Client: The target is an EthD domain-containing protein from leotiomyceta: MTPANFTAVVFVTRKSGISPAEFQDHWDNKHVPLLKRLTGSRFPLSHTRYYLKRDATPPHYPVTALVGDSAAFTYDGFAILTFKSEAAFQEYLPIASHPEVMEDEKQFVHLAELKAVALADIQTTVSEHSS

The starting nanobody, numbered sequentially, is: EVQLVESGGGLVQPGGSLRLSCAASGFYFSAFGMSWVRQAPGKGLEWVADITVYNNKKYYVDSVKGRFTISRDNAKKSLYLQMNSLRAEDTAVYYCARKRRYPTSPRDYDHRGQGTLVTVSS

Predicted starting complex, target first:
């Protein structure tokens, strides 16, 4: 039996004055490479980013909510970080607080809205209708 | 809920030593900078020492430099203050404090323990 992974989700709101496209570009192509370089072997098993679909119309770039009030979706994306254990996550945390990482966050993140939480469990159901 | 519980205070003679401990719970300790602060009888709160999150860099108020050592053990979720060469003016209630992750001012704490009393007296 494989030991349970430890999974956290980080909800990220784009910095004032940048577009969703600029936000995604920075996170994908600047921030994550920096984080990976500084964390080395302590980088999570995976760092998966999910971006909310937003209209391209500045300055608000509104989301079209499938359910609920569009204004309630204050996040621009979230990341799922998977570690082989909680201990591995604990070793990662101080390095994620490296001054270079935290300074880079100021370039694309609305820091007052940054939130993260551990996930208790992950369950996946897949389609089997093709069988 | 965030909890910080100090211990190790007591009565000690001038020139003596004490080691304070702070047990942390309810948050990911390794993600936060930590401080010791103190309050002498009838006085305001005084910053004593900081330890940073990334590289454990340590900072001290001048009056304790060379005598006190701050340290942390992330695995045990514990903060420590080793106090040597104690003086009467070190008499105070000592508090463990958690620094805000994105501070807006130099001494921006978001949680503080209940404190442990240190009395330095003949």

Consultant: All structures and binding outcomes here are computed predictions, not measurements.

Client: Would the binder changes R101V and Y102I be expected to raise or lower binding relative to the start?

Consultant: Lower it sharply, most likely. In the reference, meaning the best design so far, CDR3 residue R101 hydrogen-bonds to target S97, while Y102 bonds to target E105 and lies against M102, L111 and L114. The mutant has no reliable pose, perhaps because its shorter, nonpolar side chains can form neither bond.

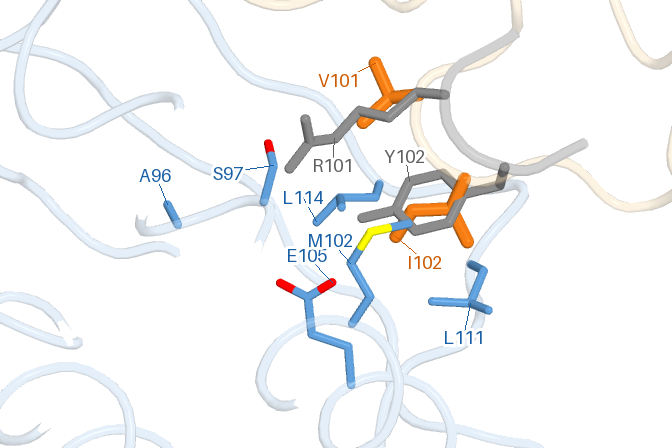
Binder Y102I and R101V beside target A96, S97, M102, E105, L111 and L114, with old side chains gray, new ones orange and target residues blue. Dashes in these pictures mark polar contacts in a single prediction; only those that persist from model to model count as bonds in the text.

Client: What's the predicted binding outcome of S30G with R101W?

Consultant: A large reduction, with no convincing placement. In CDR1, S30 hydrogen-bonds to the side chain and backbone of target Q90 and touches P94. Glycine lacks its hydroxyl, and tryptophan may not reproduce arginine's bond to target S97.

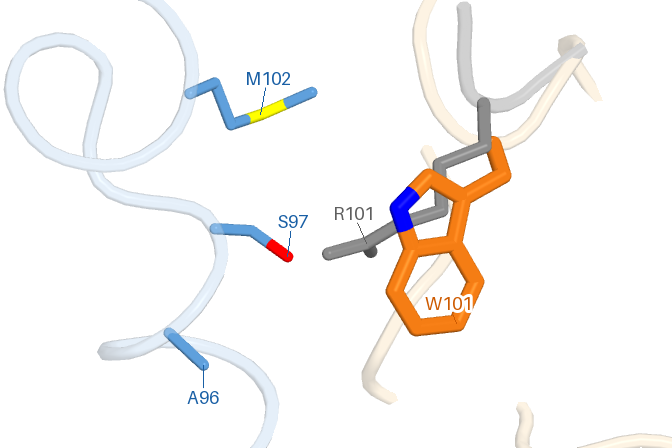
Binder R101W, overlaid on the reference pose, near target A96, S97 and M102.

Client: Determine whether predicted binding rises after Y28I, A31T and Y102W.

Consultant: No, it falls steeply, and the pose is uncertain. Binder Y28 rests against target F6, F89, Q90 and L93, and binder A31 also meets L93. Isoleucine may cover this largely hydrophobic patch less well, while the other replacements may be too bulky.

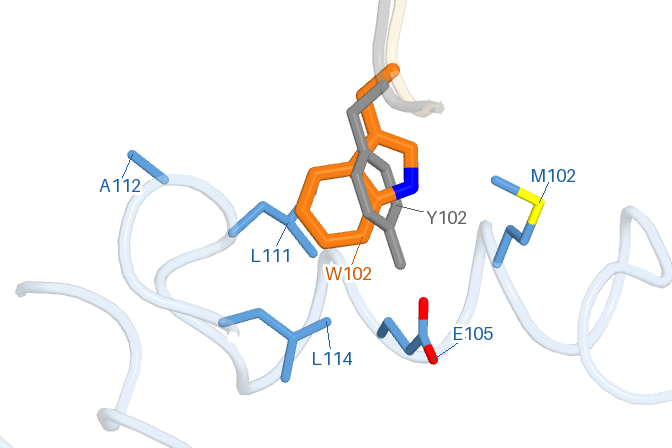
Binder Y102W, overlaid on the reference pose, near target M102, E105, L111 and L114.

Client: Compared with the reference, does the A31E, V53F, Y102W mutant have improved binding?

Consultant: No, predicted binding declines greatly. V53 in CDR2 normally touches target P94 and S97. Every change adds bulk, and glutamate brings charge near target L93, but without a dependable pose, crowding is only a guess.

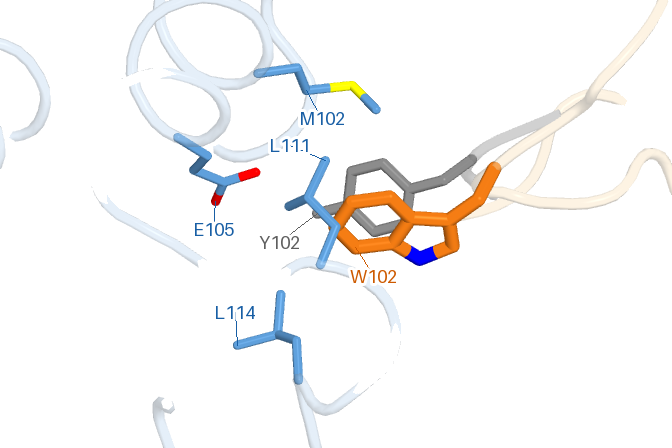
Binder Y102W, overlaid on the reference pose, beside target M102, E105, L111 and L114.

Client: Rate Y28G, A31I and R101F together as positive, negative or null for affinity.

Consultant: Strongly negative, most likely. The binder gives up both the ring against target F6 and F89 and the arginine bonded to target S97. Weakening two loops at once could explain why no clear pose emerges.

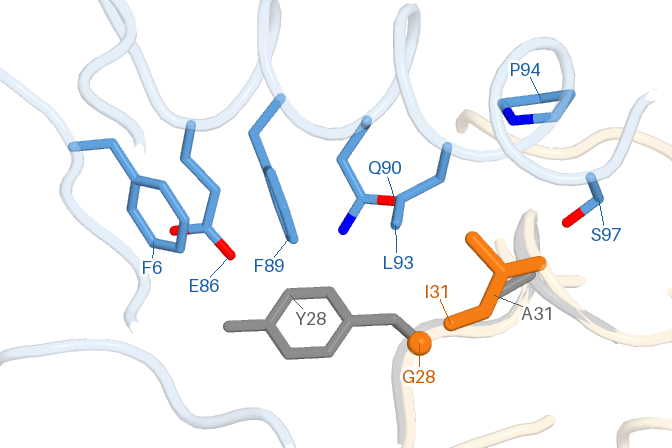
Binder Y28G and A31I, overlaid on the reference pose, near target F6, F89, Q90 and L93.

Client: Would A31S with Y102L be expected to raise or lower binding?

Consultant: Lower it greatly, most likely, leaving the placement unresolved. Leucine is hydrophobic but lacks tyrosine's flat ring and its bond to target E105. Serine may also suit the nonpolar target L93 less well than alanine does.

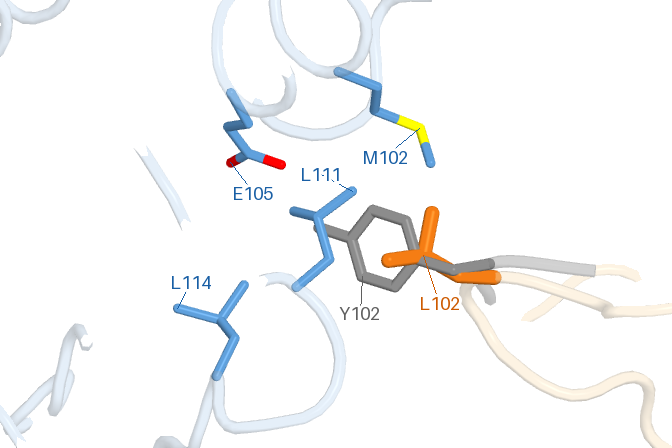
Binder Y102L beside target M102, E105, L111 and L114.

Client: What's the binding outcome of S30Y with Y102F?

Consultant: A predicted improvement, so this mutant becomes the reference. Binder Y30 trades serine's bonds to target Q90 for one to E86, and lies against F89, Q90 and L93. Binder F102 loses the bond to target E105 and contact with L114, but touches M102, E105, K106 and L111, so the hydroxyl seems dispensable here.

Nearby, binder R101 gains a bond to the backbone of target A96 and contact with M102. Binder Y28 shifts from target F89 and L93 toward E86, and binder Y54 leaves target I95. Neither change can be credited alone.

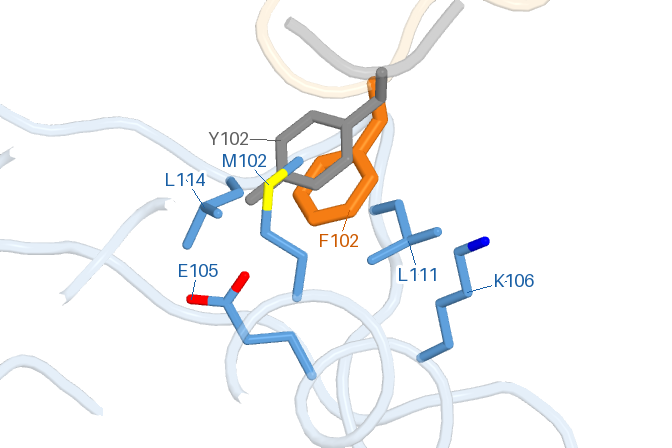
Binder Y102F beside target M102, E105, K106, L111 and L114.

Client: Determine whether binding rises after Y28N and F102V.

Consultant: No, it is predicted to fall far, with no trustworthy pose. In the reference, binder Y28 meets target F6, E86 and A118, while binder F102 spans target M102, E105, K106 and L111. Smaller side chains probably cannot cover the same surfaces.

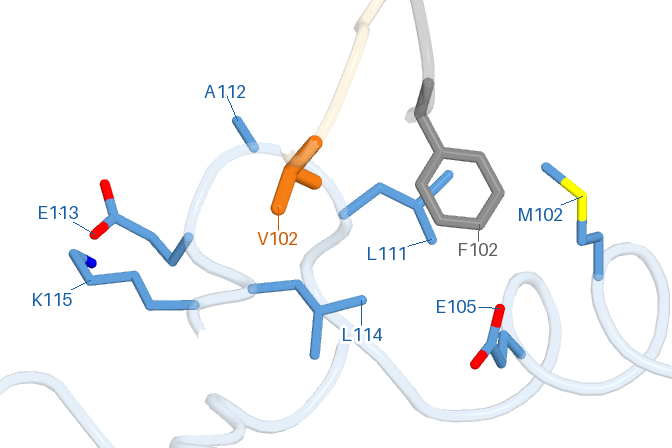
Binder F102V, overlaid on the reference pose, near target M102, E105, L111 and L114.

Client: Does the Y30S, R101I mutant improve on the reference?

Consultant: No, modelled binding declines sharply and the pose is doubtful. The reference's R101 bonds to target A96 and S97, touches M102 and forms a salt bridge with E105. Isoleucine offers neither that charge nor those hydrogen-bond donors, though removing the binder's Y30 ring from target F89 and L93 may contribute too.

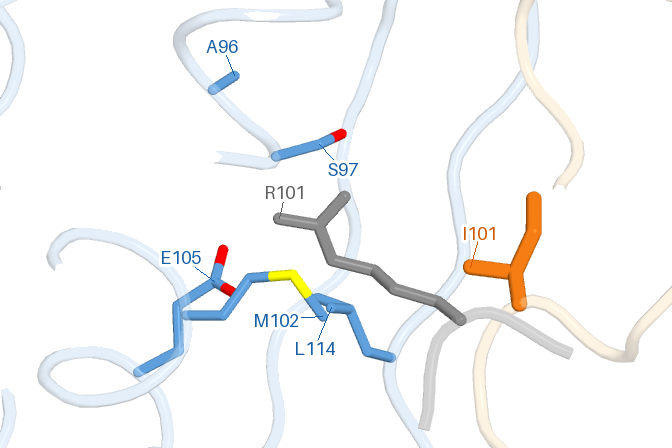
Binder R101I, overlaid on the reference pose, near target A96, S97, M102 and E105.

Client: Rate Y54W, P103G and P106D together for affinity.

Consultant: Negative, most likely, so the reference stays. Binder Y54 touches target P94, whereas W54 meets target S97, H98 and P99. Binder positions 103 and 106 make no lasting contact before or after, so the contacts don't explain the decline. Replacing the prolines might loosen CDR3.

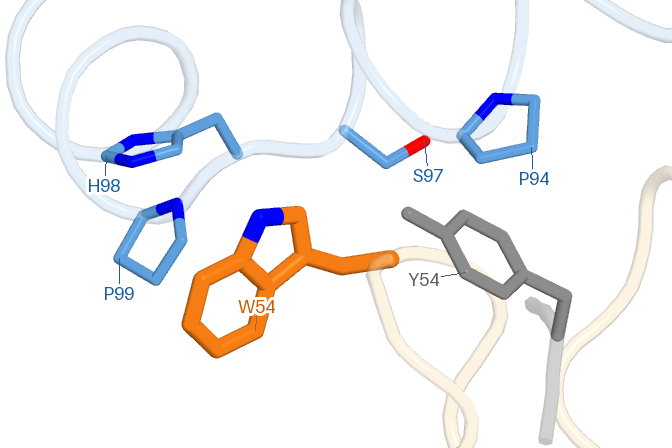
Binder Y54W, with the reference overlaid on the mutant's pose, near target P94, S97, H98 and P99.

Client: Would Y30G, V53L and F102W be expected to raise or lower binding?

Consultant: Lower it substantially, most likely, with no settled pose. Glycine removes the side chain that bonds to target E86 and covers F89, Q90 and L93. Leucine beside target S97 and tryptophan beside target M102 may also fit poorly.

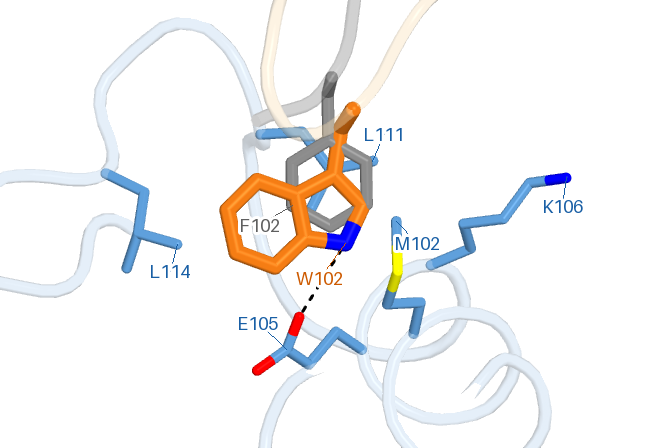
Binder F102W beside target M102, E105, K106, L111 and L114.

Client: What's the binding outcome of Y28T, Y54F and F102H?

Consultant: A large predicted reduction, and the binder cannot be placed reliably. Threonine removes the ring beside target F6, and histidine is probably a poorer partner than phenylalanine for the hydrophobic target M102 and L111. The effect of losing a hydroxyl near target P94 cannot be separated out.

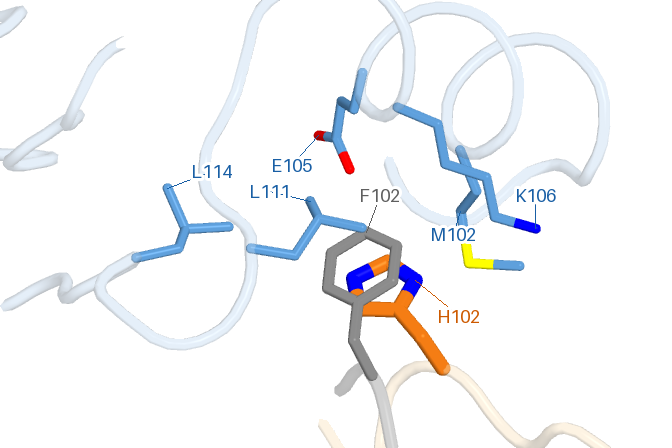
Binder F102H beside target M102, E105, K106, L111 and L114.

Client: Determine whether binding rises after V53N, R101L and F102V.

Consultant: No, it is expected to drop heavily. CDR3 loses the charge that pairs with target E105 and the ring against target L111, while CDR2 turns more polar beside target S97. No credible pose shows which matters most.

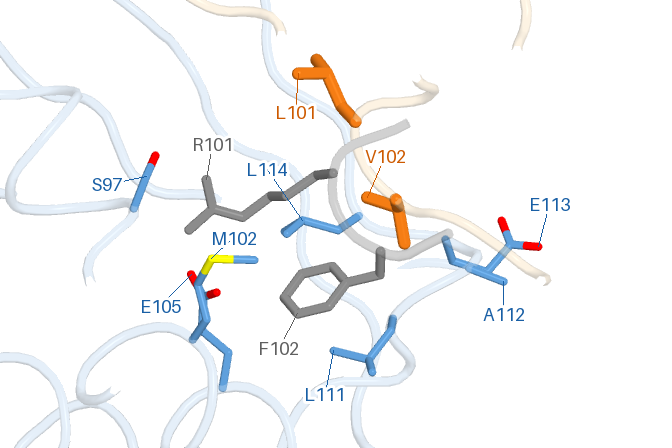
Binder F102V and R101L, overlaid on the reference pose, near target S97, M102, E105 and L111.

Client: Compared with the reference, does the Y30M, Y54W, P106D mutant have improved binding?

Consultant: Yes, predicted binding improves greatly, and this becomes the reference. Binder M30 gives up the bond to target E86 and contact with F89, lying along Q90, L93 and P94. Binder Y28 leaves target F6, bonds to E86 and Q90 and regains F89, perhaps because flexible methionine leaves it room. Where binder Y54 touches only target P94, the broader W54 covers target P94, I95, S97, H98 and P99. Binder D106 makes no steady contact.

Y54W and P106D also occur in the poorer mutant carrying P103G, which suggests that Y30M helps, P103G hurts, or both.

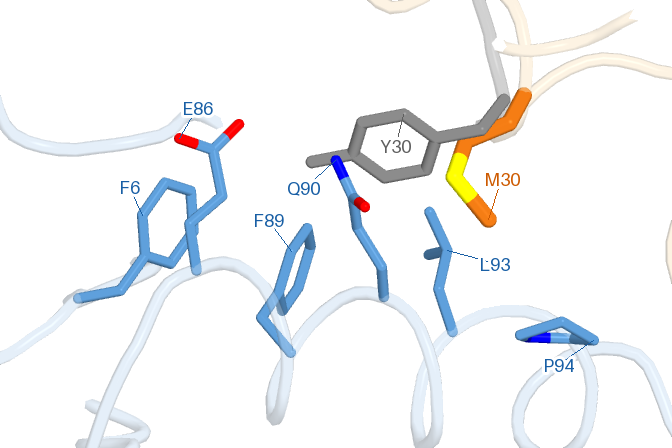
Binder Y30M beside target F6, E86, F89, Q90, L93 and P94.

Client: Rate A31R, R101V and F102M together for affinity.

Consultant: Strongly negative, most likely, with the pose undetermined. Valine cannot keep arginine's bonds to target A96, S97 and E105, and methionine offers no ring to target L111. The new arginine may also crowd target L93.

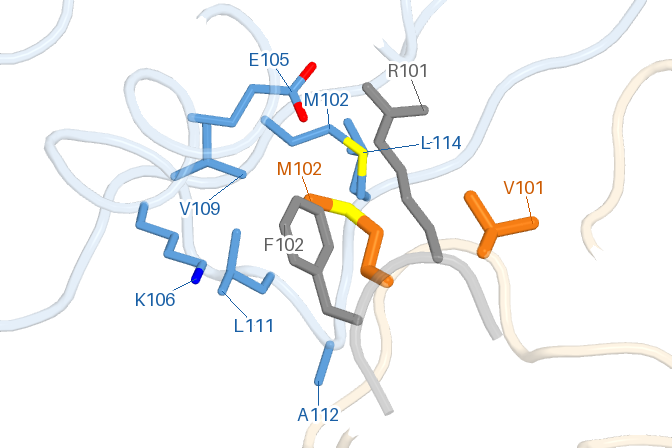
Binder R101V and F102M, overlaid on the reference pose, near target M102, E105, K106 and L111.

Client: Would A31K with F102M be expected to raise or lower binding?

Consultant: Lower it sharply, most likely. Even with binder R101 retained, no firm pose emerges. A long, charged lysine may be unwelcome where alanine meets target L93, or methionine may replace the ring against target M102 and L111 poorly.

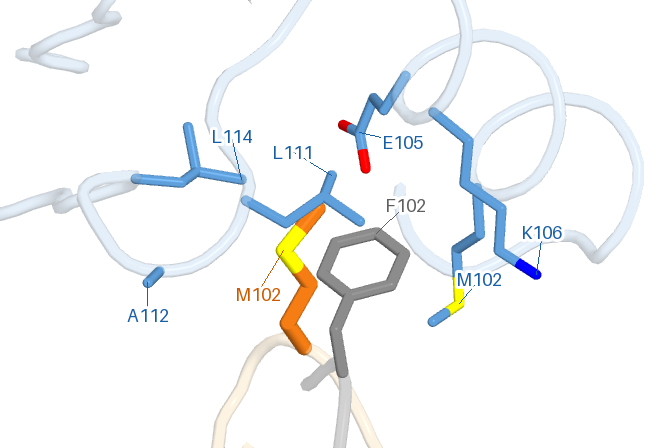
Binder F102M, overlaid on the reference pose, near target M102, E105, K106 and L111.

Client: What's the binding outcome of V53M with W54L?

Consultant: A large predicted reduction, with no dependable placement. Leucine probably cannot match tryptophan's reach from target P94 to P99, and methionine may fit less neatly than valine against target P94 and S97. Both changes lie in CDR2, so that loop appears important in its own right.

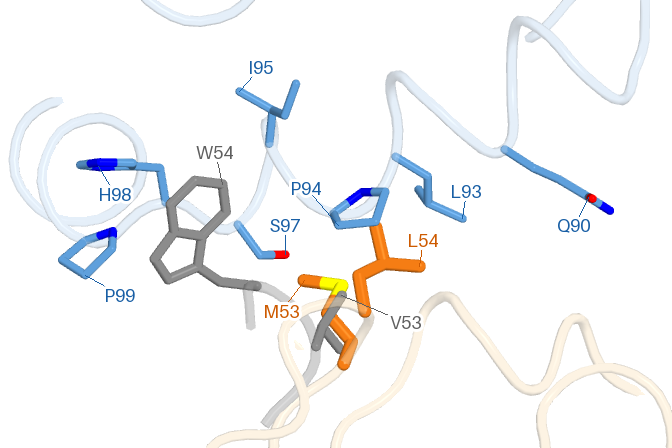
Binder W54L and V53M, overlaid on the reference pose, near target P94, I95, S97, H98 and P99.

Client: Which design is best overall?

Consultant: The one carrying S30M, Y54W, Y102F and P106D relative to the start. It is predicted to bind far better, with a confidently modelled interface: EVQLVESGGGLVQPGGSLRLSCAASGFYFMAFGMSWVRQAPGKGLEWVADITVWNNKKYYVDSVKGRFTISRDNAKKSLYLQMNSLRAEDTAVYYCARKRRFPTSDRDYDHRGQGTLVTVSS

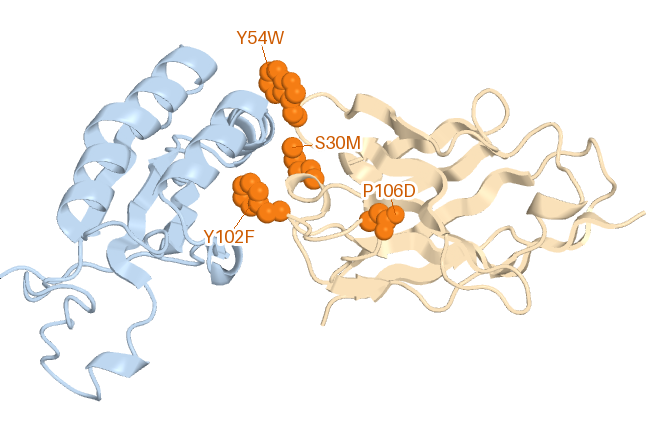
The whole final complex, with the target pale blue, the binder pale orange and side chains that differ from the start as orange spheres.

Client: What does this target want from a binder?

Consultant: The predictions favor hydrophobic coverage of a mostly helical surface, with polar bonds placed along it. In CDR1, that means tyrosine at 28 bonding to target E86 and Q90, methionine at 30 along target L93 and P94, and a small alanine at 31. In CDR2, they favor compact valine at 53 and broad tryptophan at 54 over the target's P94 to P99 stretch. In CDR3, they favor arginine at 101, reaching target A96, S97 and E105, and a six-membered aromatic ring at 102, phenylalanine in the best design, against target M102 and L111. Binder D106 is carried along with no demonstrated benefit.

They disfavor mutants that remove the binder's ring at 28, put glycine at 30 or 103, enlarge 31 or 53, make 101 hydrophobic, or put an aliphatic residue, histidine or tryptophan at 102. Every mutant combines changes, so each single-position preference remains an inference.